# Fitting a minibinder to a bacterial metal-binding protein

The binder covers a patch of a bacterial metal-binding protein where loops rich in histidine and cysteine meet helices, with charged side chains nearby.

Target sequence: MSSIHGHEVLQMMLASEEPWTLSSLEAAIHRRFGAEARFHTCSAENLSAAELVAFLEKKGKFIAKEEGFTTAENKICRH

Starting binder, 79 residues: SEEEKRQNRILERFRKELIKIFDKKLKEARKNGSKTLEQILDEIEDIMDYYTYEEKLDPKYHVKPFKKLVKELRRRGNQ

This is the structural model for those sequences.
Amino acid sequence: MSSIHGHEVLQMMLASEEPWTLSSLEAAIHRRFGAEARFHTCSAENLSAAELVAFLEKKGKFIAKEEGFTTAENKICRH
Amino acid sequence: SEEEKRQNRILERFRKELIKIFDKKLKEARKNGSKTLEQILDEIEDIMDYYTYEEKLDPKYHVKPFKKLVKELRRRGNQ
Repeated sequence: MSSIHGHEVLQMMLASEEPWTLSSLEAAIHRRFGAEARFHTCSAENLSAAELVAFLEKKGKFIAKEEGFTTAENKICRH
Repeated sequence: SEEEKRQNRILERFRKELIKIFDKKLKEARKNGSKTLEQILDEIEDIMDYYTYEEKLDPKYHVKPFKKLVKELRRRGNQ
């Protein structure tokens, strides 16, 4: 199985207007990409869905909302 | 391998471009105090993510070199 870039998860989040929780995001990732999928970024590889979500949160890719979090286009491509 | 060589050539171009972008951002930040070193590095990492996604690069070739580049740029910015 090919590794999935974290950018694809951010694009999935952007396509939906619903706020996310860590639980609902992880569930959506499993539905879209499969429960056994592995993920990577420019500087991390062989991540689980949970590890990727934690990485994206640490990188500040999520915007806190009253009912969860979202992402924005400027968090995905900032140059 | 042929694929490894191809991706390494792409990575070398990206490395050169990223150093130029970093130096420009650092010069402007020192001139006007607009950004911290860590903000500049965050922007560089966002560009790295976009490059690796757009070119569909295999993380086994780029993860370690890009981690090293970030460390090198951080050291360069602290000089």

All structures and outcomes here are computed, not measured, with each effect resting on how a structure prediction rates the interface.

The binder's second helix reaches target His5, Cys42 and several basic residues, while its third lies along the target loop from His40 to Glu45. Each step alters the template, meaning the best design so far, and substitutions carry forward only where stated. Residues belong to the binder unless marked as the target's.

## Step 1

Q: Tyr50 grazes target His79, while His62 rests on target Cys42 and hydrogen-bonds to its backbone. Would Y50A with H62A help or hurt the interaction?

A: Hurt, by prediction. Ala50 meets target Cys77 and Arg78, but Ala62 hardly reaches target Cys42. That thinner contact may contribute.

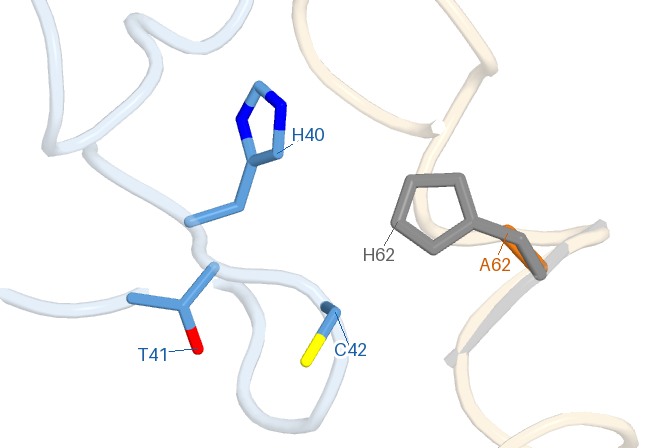
H62A is shown by target His40, Thr41 and Cys42, with the old side chain gray, the new orange and the target blue. In every panel, a dashed line is a polar contact in that particular model; the text counts only contacts that most of the models share.

## Step 2

Q: Asp42 forms salt bridges with target Lys59 and Arg78; Val63 lies against target Ser43, Ala44 and Glu45. Weaker or stronger with D42Q and V63R?

A: Much weaker, as modelled, with no reliable placement of the binder. Lost charge pairing or arginine's bulk could be responsible.

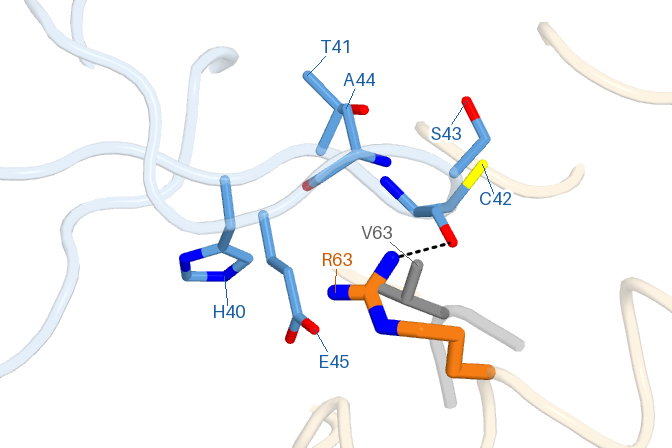
V63R is shown along target His40 to Glu45.

## Step 3

Q: Tyr50 skims target His79, and Val63 touches target Ser43 to Glu45. Gain, loss or no change from Y50S with V63I?

A: Essentially no predicted change. Ser50 brushes target His7, Ile76 and Cys77. Ile63 keeps target Ser43 and Ala44, plausibly because it resembles valine.

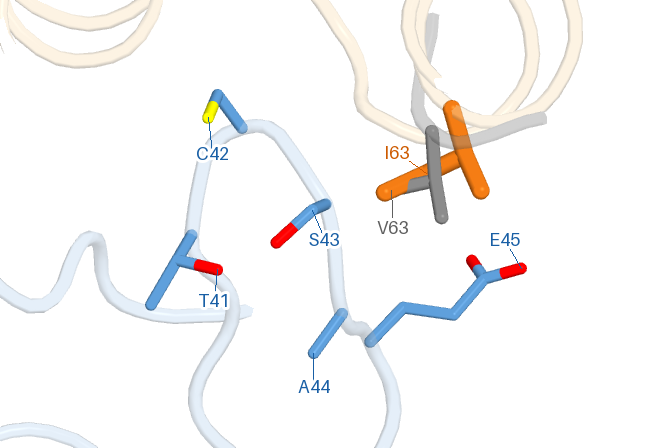
V63I appears beside target Thr41 to Glu45.

## Step 4

Q: Thr52 hydrogen-bonds to target His5 and touches target Cys42; Lys67 meets target Ser43. Is T52Q with K67T worth synthesizing for tighter binding?

A: No, it is expected to bind far worse. No dependable pose emerges. Glutamine may be too long for threonine's niche, though K67T could also matter.

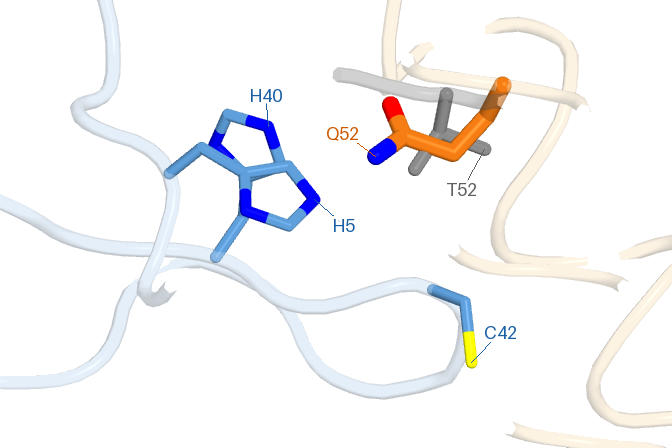
T52Q is drawn with target His5, His40 and Cys42.

## Step 5

Q: Tyr53 covers target His5, His7 and Glu8, and Pro59 sits against target His40. Is Y53S with P59K deleterious to binding?

A: Yes, severely so in the prediction, which leaves the pose uncertain. Both substitutions remove rings, probably sacrificing packing against the target's histidines.

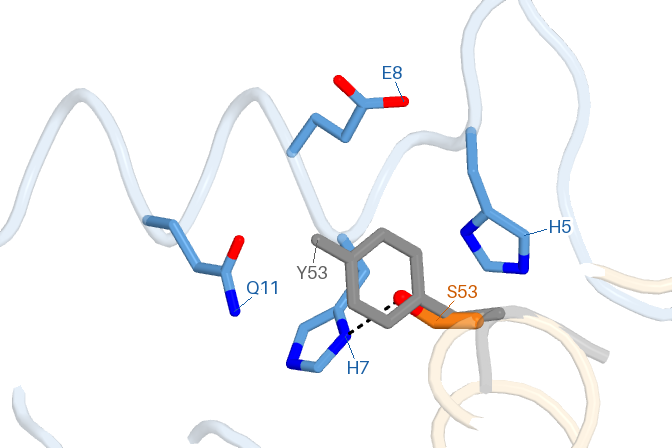
Y53S appears near target His5, His7 and Glu8.

## Step 6

Q: Lys60 just reaches target Glu45, and His62 hydrogen-bonds to target Cys42. Would K60Y with H62I help or hurt?

A: Hurt greatly, as computed. The complex is too uncertain for its contacts to explain why.

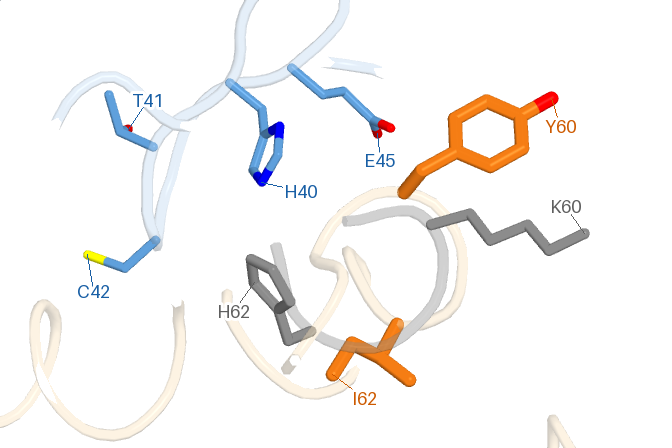
H62I and K60Y are laid onto the template's pose beside target His40, Cys42 and Glu45.

## Step 7

Q: Pro59 contacts target His40, and His62 contacts target Cys42. Weaker or stronger: the binder with P59Y and H62S?

A: Weaker, by prediction, and without a trustworthy pose. Serine may cover the cysteine poorly, or the third helix may miss proline's rigidity.

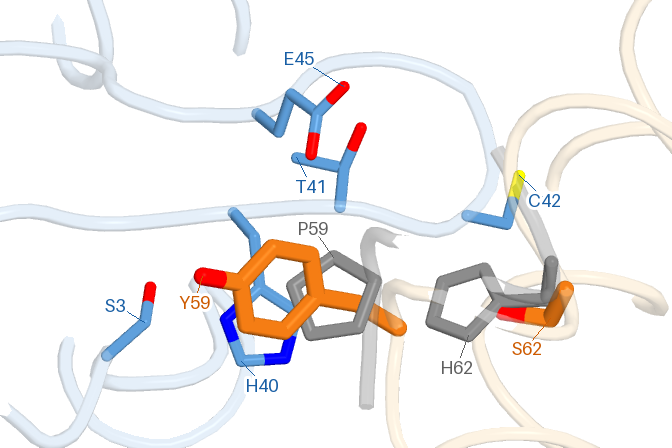
P59Y and H62S are shown near target His40, Cys42 and Glu45.

## Step 8

Q: Tyr50 lightly touches target His79, while Glu54 has no lasting partner on the target. Gain, loss or no change from Y50N with E54K?

A: A predicted gain, and both enter the template. Asn50 settles against target His7 and Cys77, and neighboring Asp49 gains a hydrogen bond to that histidine. Lys54 finds no steady partner. The compact amide may fit this polar site better, although the charge reversal could contribute.

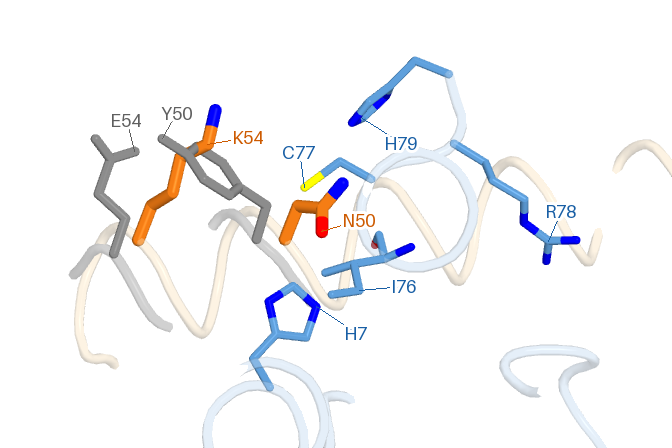
Y50N and E54K appear with target His7 and Ile76 to His79.

## Step 9

Q: Asn50 meets target His7 and Cys77; Val63 spans target Ser43 to Glu45. Is N50S with V63I worth making for tighter binding?

A: No, it is predicted to bind worse. Ser50 makes only glancing contacts, Ile63 misses target Glu45, and Phe66 leaves target Cys42. The same two residues are neutral in step 3, suggesting that giving up asparagine matters here.

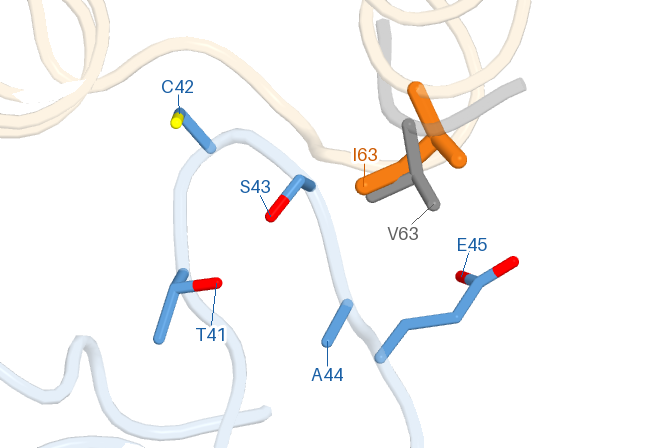
V63I is drawn against target Thr41 to Glu45.

## Step 10

Q: Asp49 hydrogen-bonds to target His5, His7 and Cys42, and Val63 lines target Ser43 to Glu45. Is D49Q with V63M deleterious?

A: Yes, as modelled. Gln49 loses the bond to target His7. Met63 reaches target Cys42, but Thr52, His62 and Phe66 each lose an interaction with it. The longer side chains may displace useful neighbors.

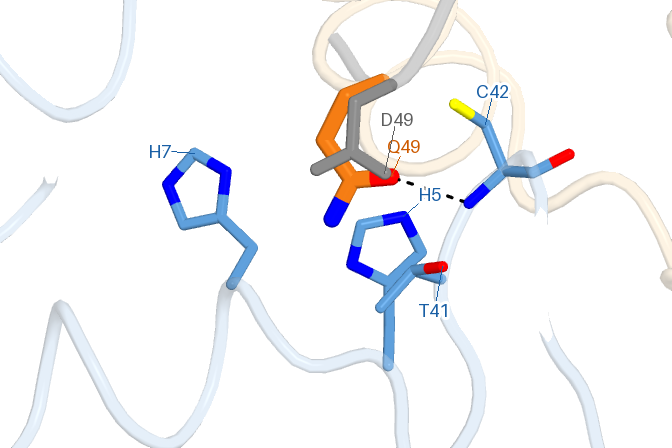
D49Q is shown among target His5, His7, Thr41 and Cys42.

## Step 11

Q: Thr52 hydrogen-bonds to target His5, and Val63 rests on target Ser43 to Glu45. Would T52V with V63L help or hurt?

A: Hurt badly, by prediction, leaving no credible pose. Valine has threonine's shape without its hydroxyl, so a lost hydrogen bond is one possible cause; leucine's different branching is another.

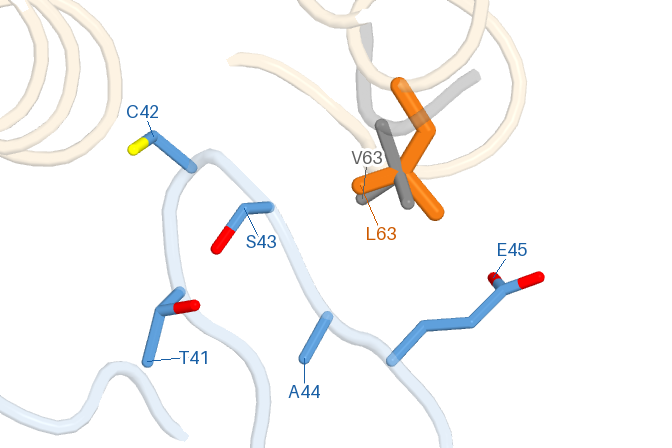
V63L appears alongside target Thr41 to Glu45.

## Step 12

Q: Thr52 engages target His5 and Cys42, and Lys67 touches target Ser43. Weaker or stronger with T52D and K67T?

A: Far weaker, as computed. Asp52 keeps both contacts, including the hydrogen bond, while Thr67 only grazes target Ser43. These small changes do not explain so large a drop.

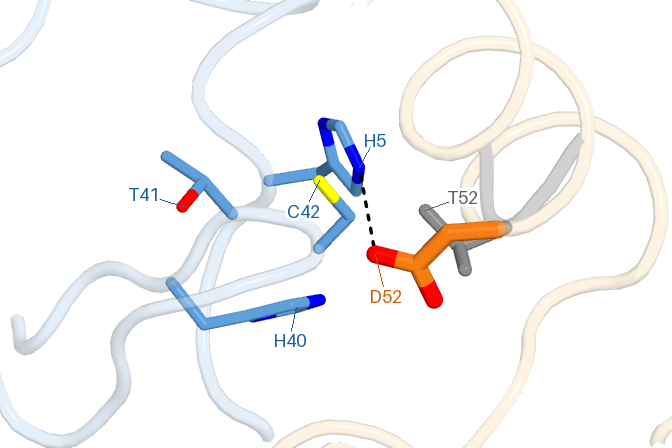
T52D is shown near target His5, His40, Thr41 and Cys42.

## Step 13

Q: His62 and Phe66 both lean on target Cys42, with His62 also bonding to its backbone. Gain, loss or no change from H62V with F66Y?

A: A modelled gain, and the template takes both. Val62 still touches target Cys42, and Tyr66 extends to target Ser43. Binder Glu45 gains a hydrogen bond to that serine, and Asp49 adds one to target His5. The pair may seat the loop better, outweighing histidine's lost bond.

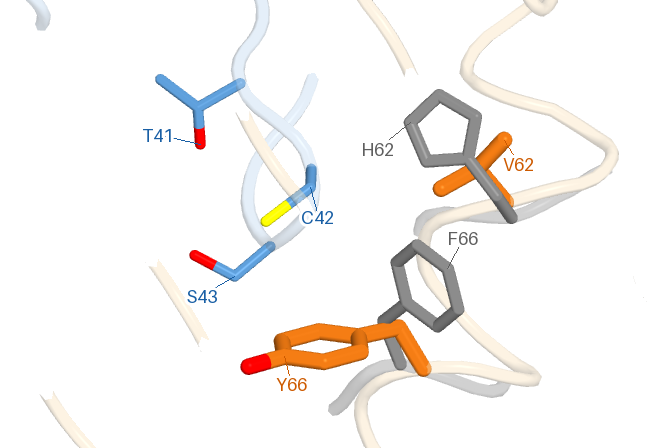
H62V and F66Y appear beside target Thr41, Cys42 and Ser43.

## Step 14

Q: Asp42 pairs with target Lys59, and Val62 touches target Cys42. Is D42L with V62R worth synthesizing for tighter binding?

A: No, far worse binding is expected, and the placement is unreliable. Leucine cannot form the salt bridge, and arginine may crowd the target loop.

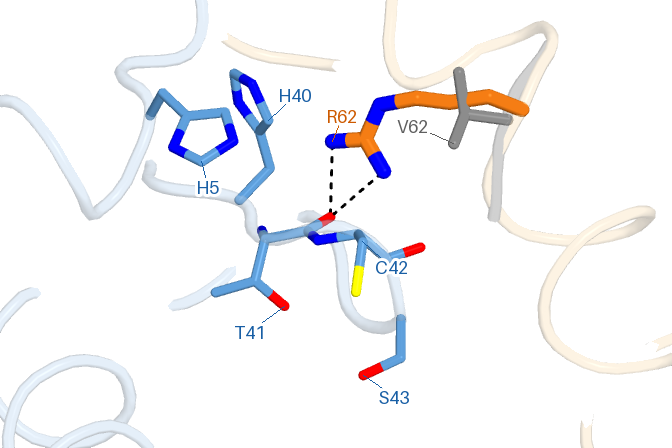
V62R is drawn with target His5 and His40 to Ser43.

## Step 15

Q: Asp49 bonds to target His5, His7 and Cys42, while Pro59 meets target His40. Is D49Y with P59N deleterious?

A: Yes, strongly, by prediction. Tyr49 reaches target Phe55 and bonds to the backbone of target Gly6 and His7; Asn59 bonds to target Glu45. These additions may not compensate for losing aspartate's bonds to the histidine side chains.

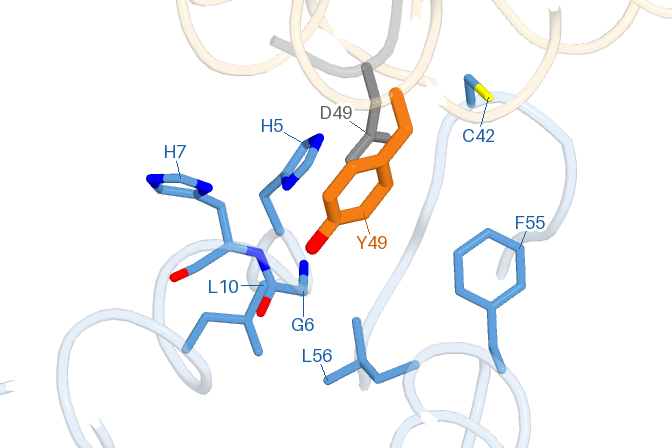
D49Y is shown among target His5, Gly6, His7, Cys42 and Phe55.

## Step 16

Q: Binder Glu45 touches target Cys42, hydrogen-bonds to target Ser43 and forms a salt bridge with target Lys59. Lys54 has no steady contact. Would E45S with K54L help or hurt?

A: Hurt, as modelled. Ser45 makes only a hydrogen bond to target Lys59, which now pairs with Asp46, and Leu54 remains unengaged. Serine probably lacks the reach and charge to link both target segments.

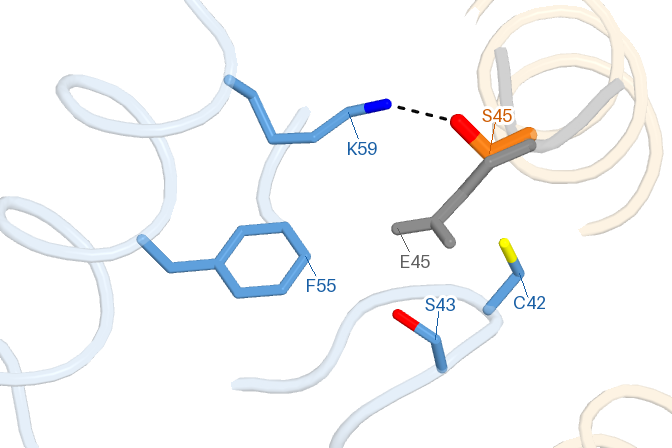
E45S appears with target Cys42, Ser43, Phe55 and Lys59.

## Step 17

Q: Asp46 forms a salt bridge with target Lys61, and Lys54 lacks a regular partner. Weaker or stronger with D46L and K54Q?

A: Neither, by prediction. Leu46 rests against target Ile76, and Gln54 makes no lasting contact. Hydrophobic packing may offset the lost salt bridge.

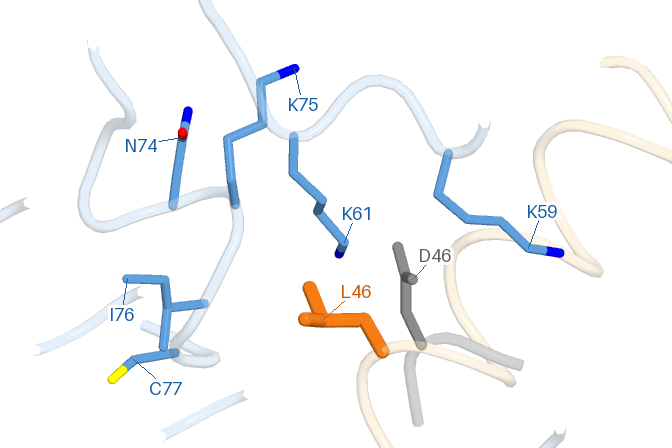
D46L is shown near target Lys59, Lys61, Ile76 and Cys77.

## Step 18

Q: Neither Arg15, in the first helix, nor Lys56, in a loop, consistently touches the target. Gain, loss or no change from R15K with K56G?

A: A computed gain, so both join the template. Neither new residue engages the target, and the contacts offer no explanation. Glycine might ease the turn between the two binding helices.

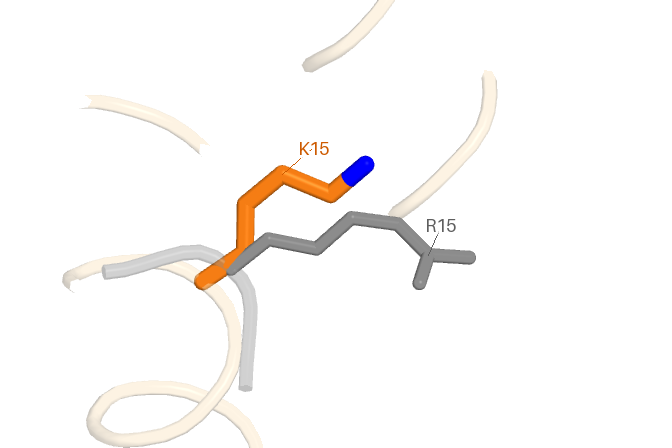
R15K is shown with no target residue close enough to draw.

## Step 19

Q: Val63 lies along target Ser43 to Glu45, and Tyr66 covers target Cys42 and Ser43. Is V63R with Y66V worth making for tighter binding?

A: No, it is predicted to bind far worse. Arg63 gains a salt bridge with target Glu45, but Val66 loses target Ser43, and Asp49 and Thr52 each lose a hydrogen bond to target His5. Reshaping the third helix's surface may unseat the second.

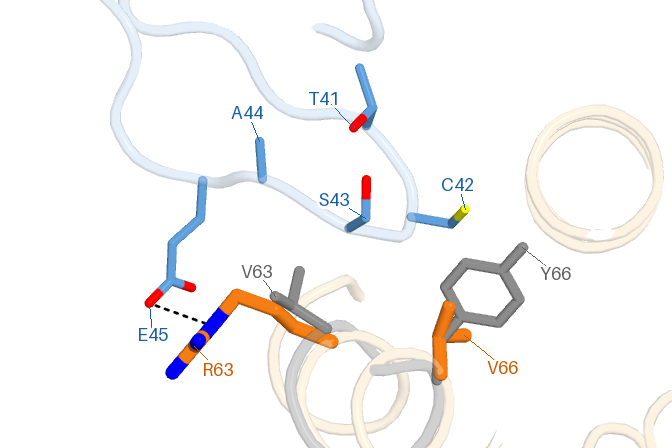
V63R and Y66V appear along target Thr41 to Glu45.

## What the target wants

The best design is the template from step 18. It carries R15K, Y50N, E54K, K56G, H62V and F66Y, and its predicted interface is confident and far better than the starting one.

Final sequence: SEEEKRQNRILERFKKELIKIFDKKLKEARKNGSKTLEQILDEIEDIMDNYTYKEGLDPKYVVKPYKKLVKELRRRGNQ

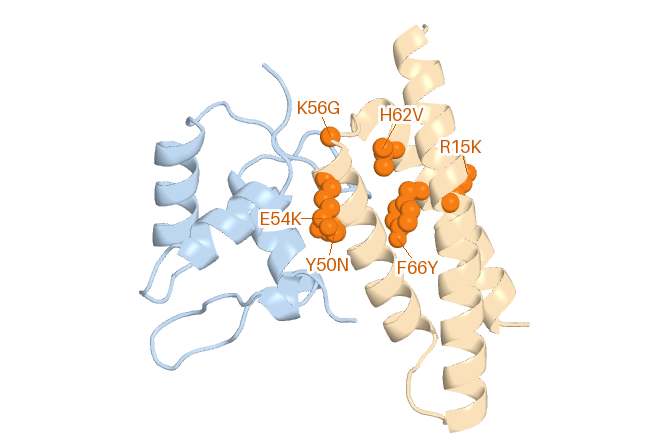
The final complex shows the target in pale blue and the binder in pale orange, with substituted side chains as orange spheres.

On the second helix, the predictions favor compact polar side chains facing target His5 and His7: Asp49 as the hydrogen-bonding hub, flanked by Asn50 and Thr52, with the ring of Tyr53 covering both histidines. They also favor a long acid, binder Glu45, linking target Ser43 and Lys59. Asp46 pairs with target Lys61 and Arg78, although leucine appears tolerated there.

On the third helix, they favor small nonpolar Pro59, Val62 and Val63, plus aromatic Tyr66, against the target loop around Cys42. Variants that enlarge Asp49, replace Thr52, strip the acid from binder position 42 or 45, or put arginine at 62 or 63 all fare worse in prediction, even when new contacts appear. Because the substitutions come in pairs, each single-position preference remains an inference.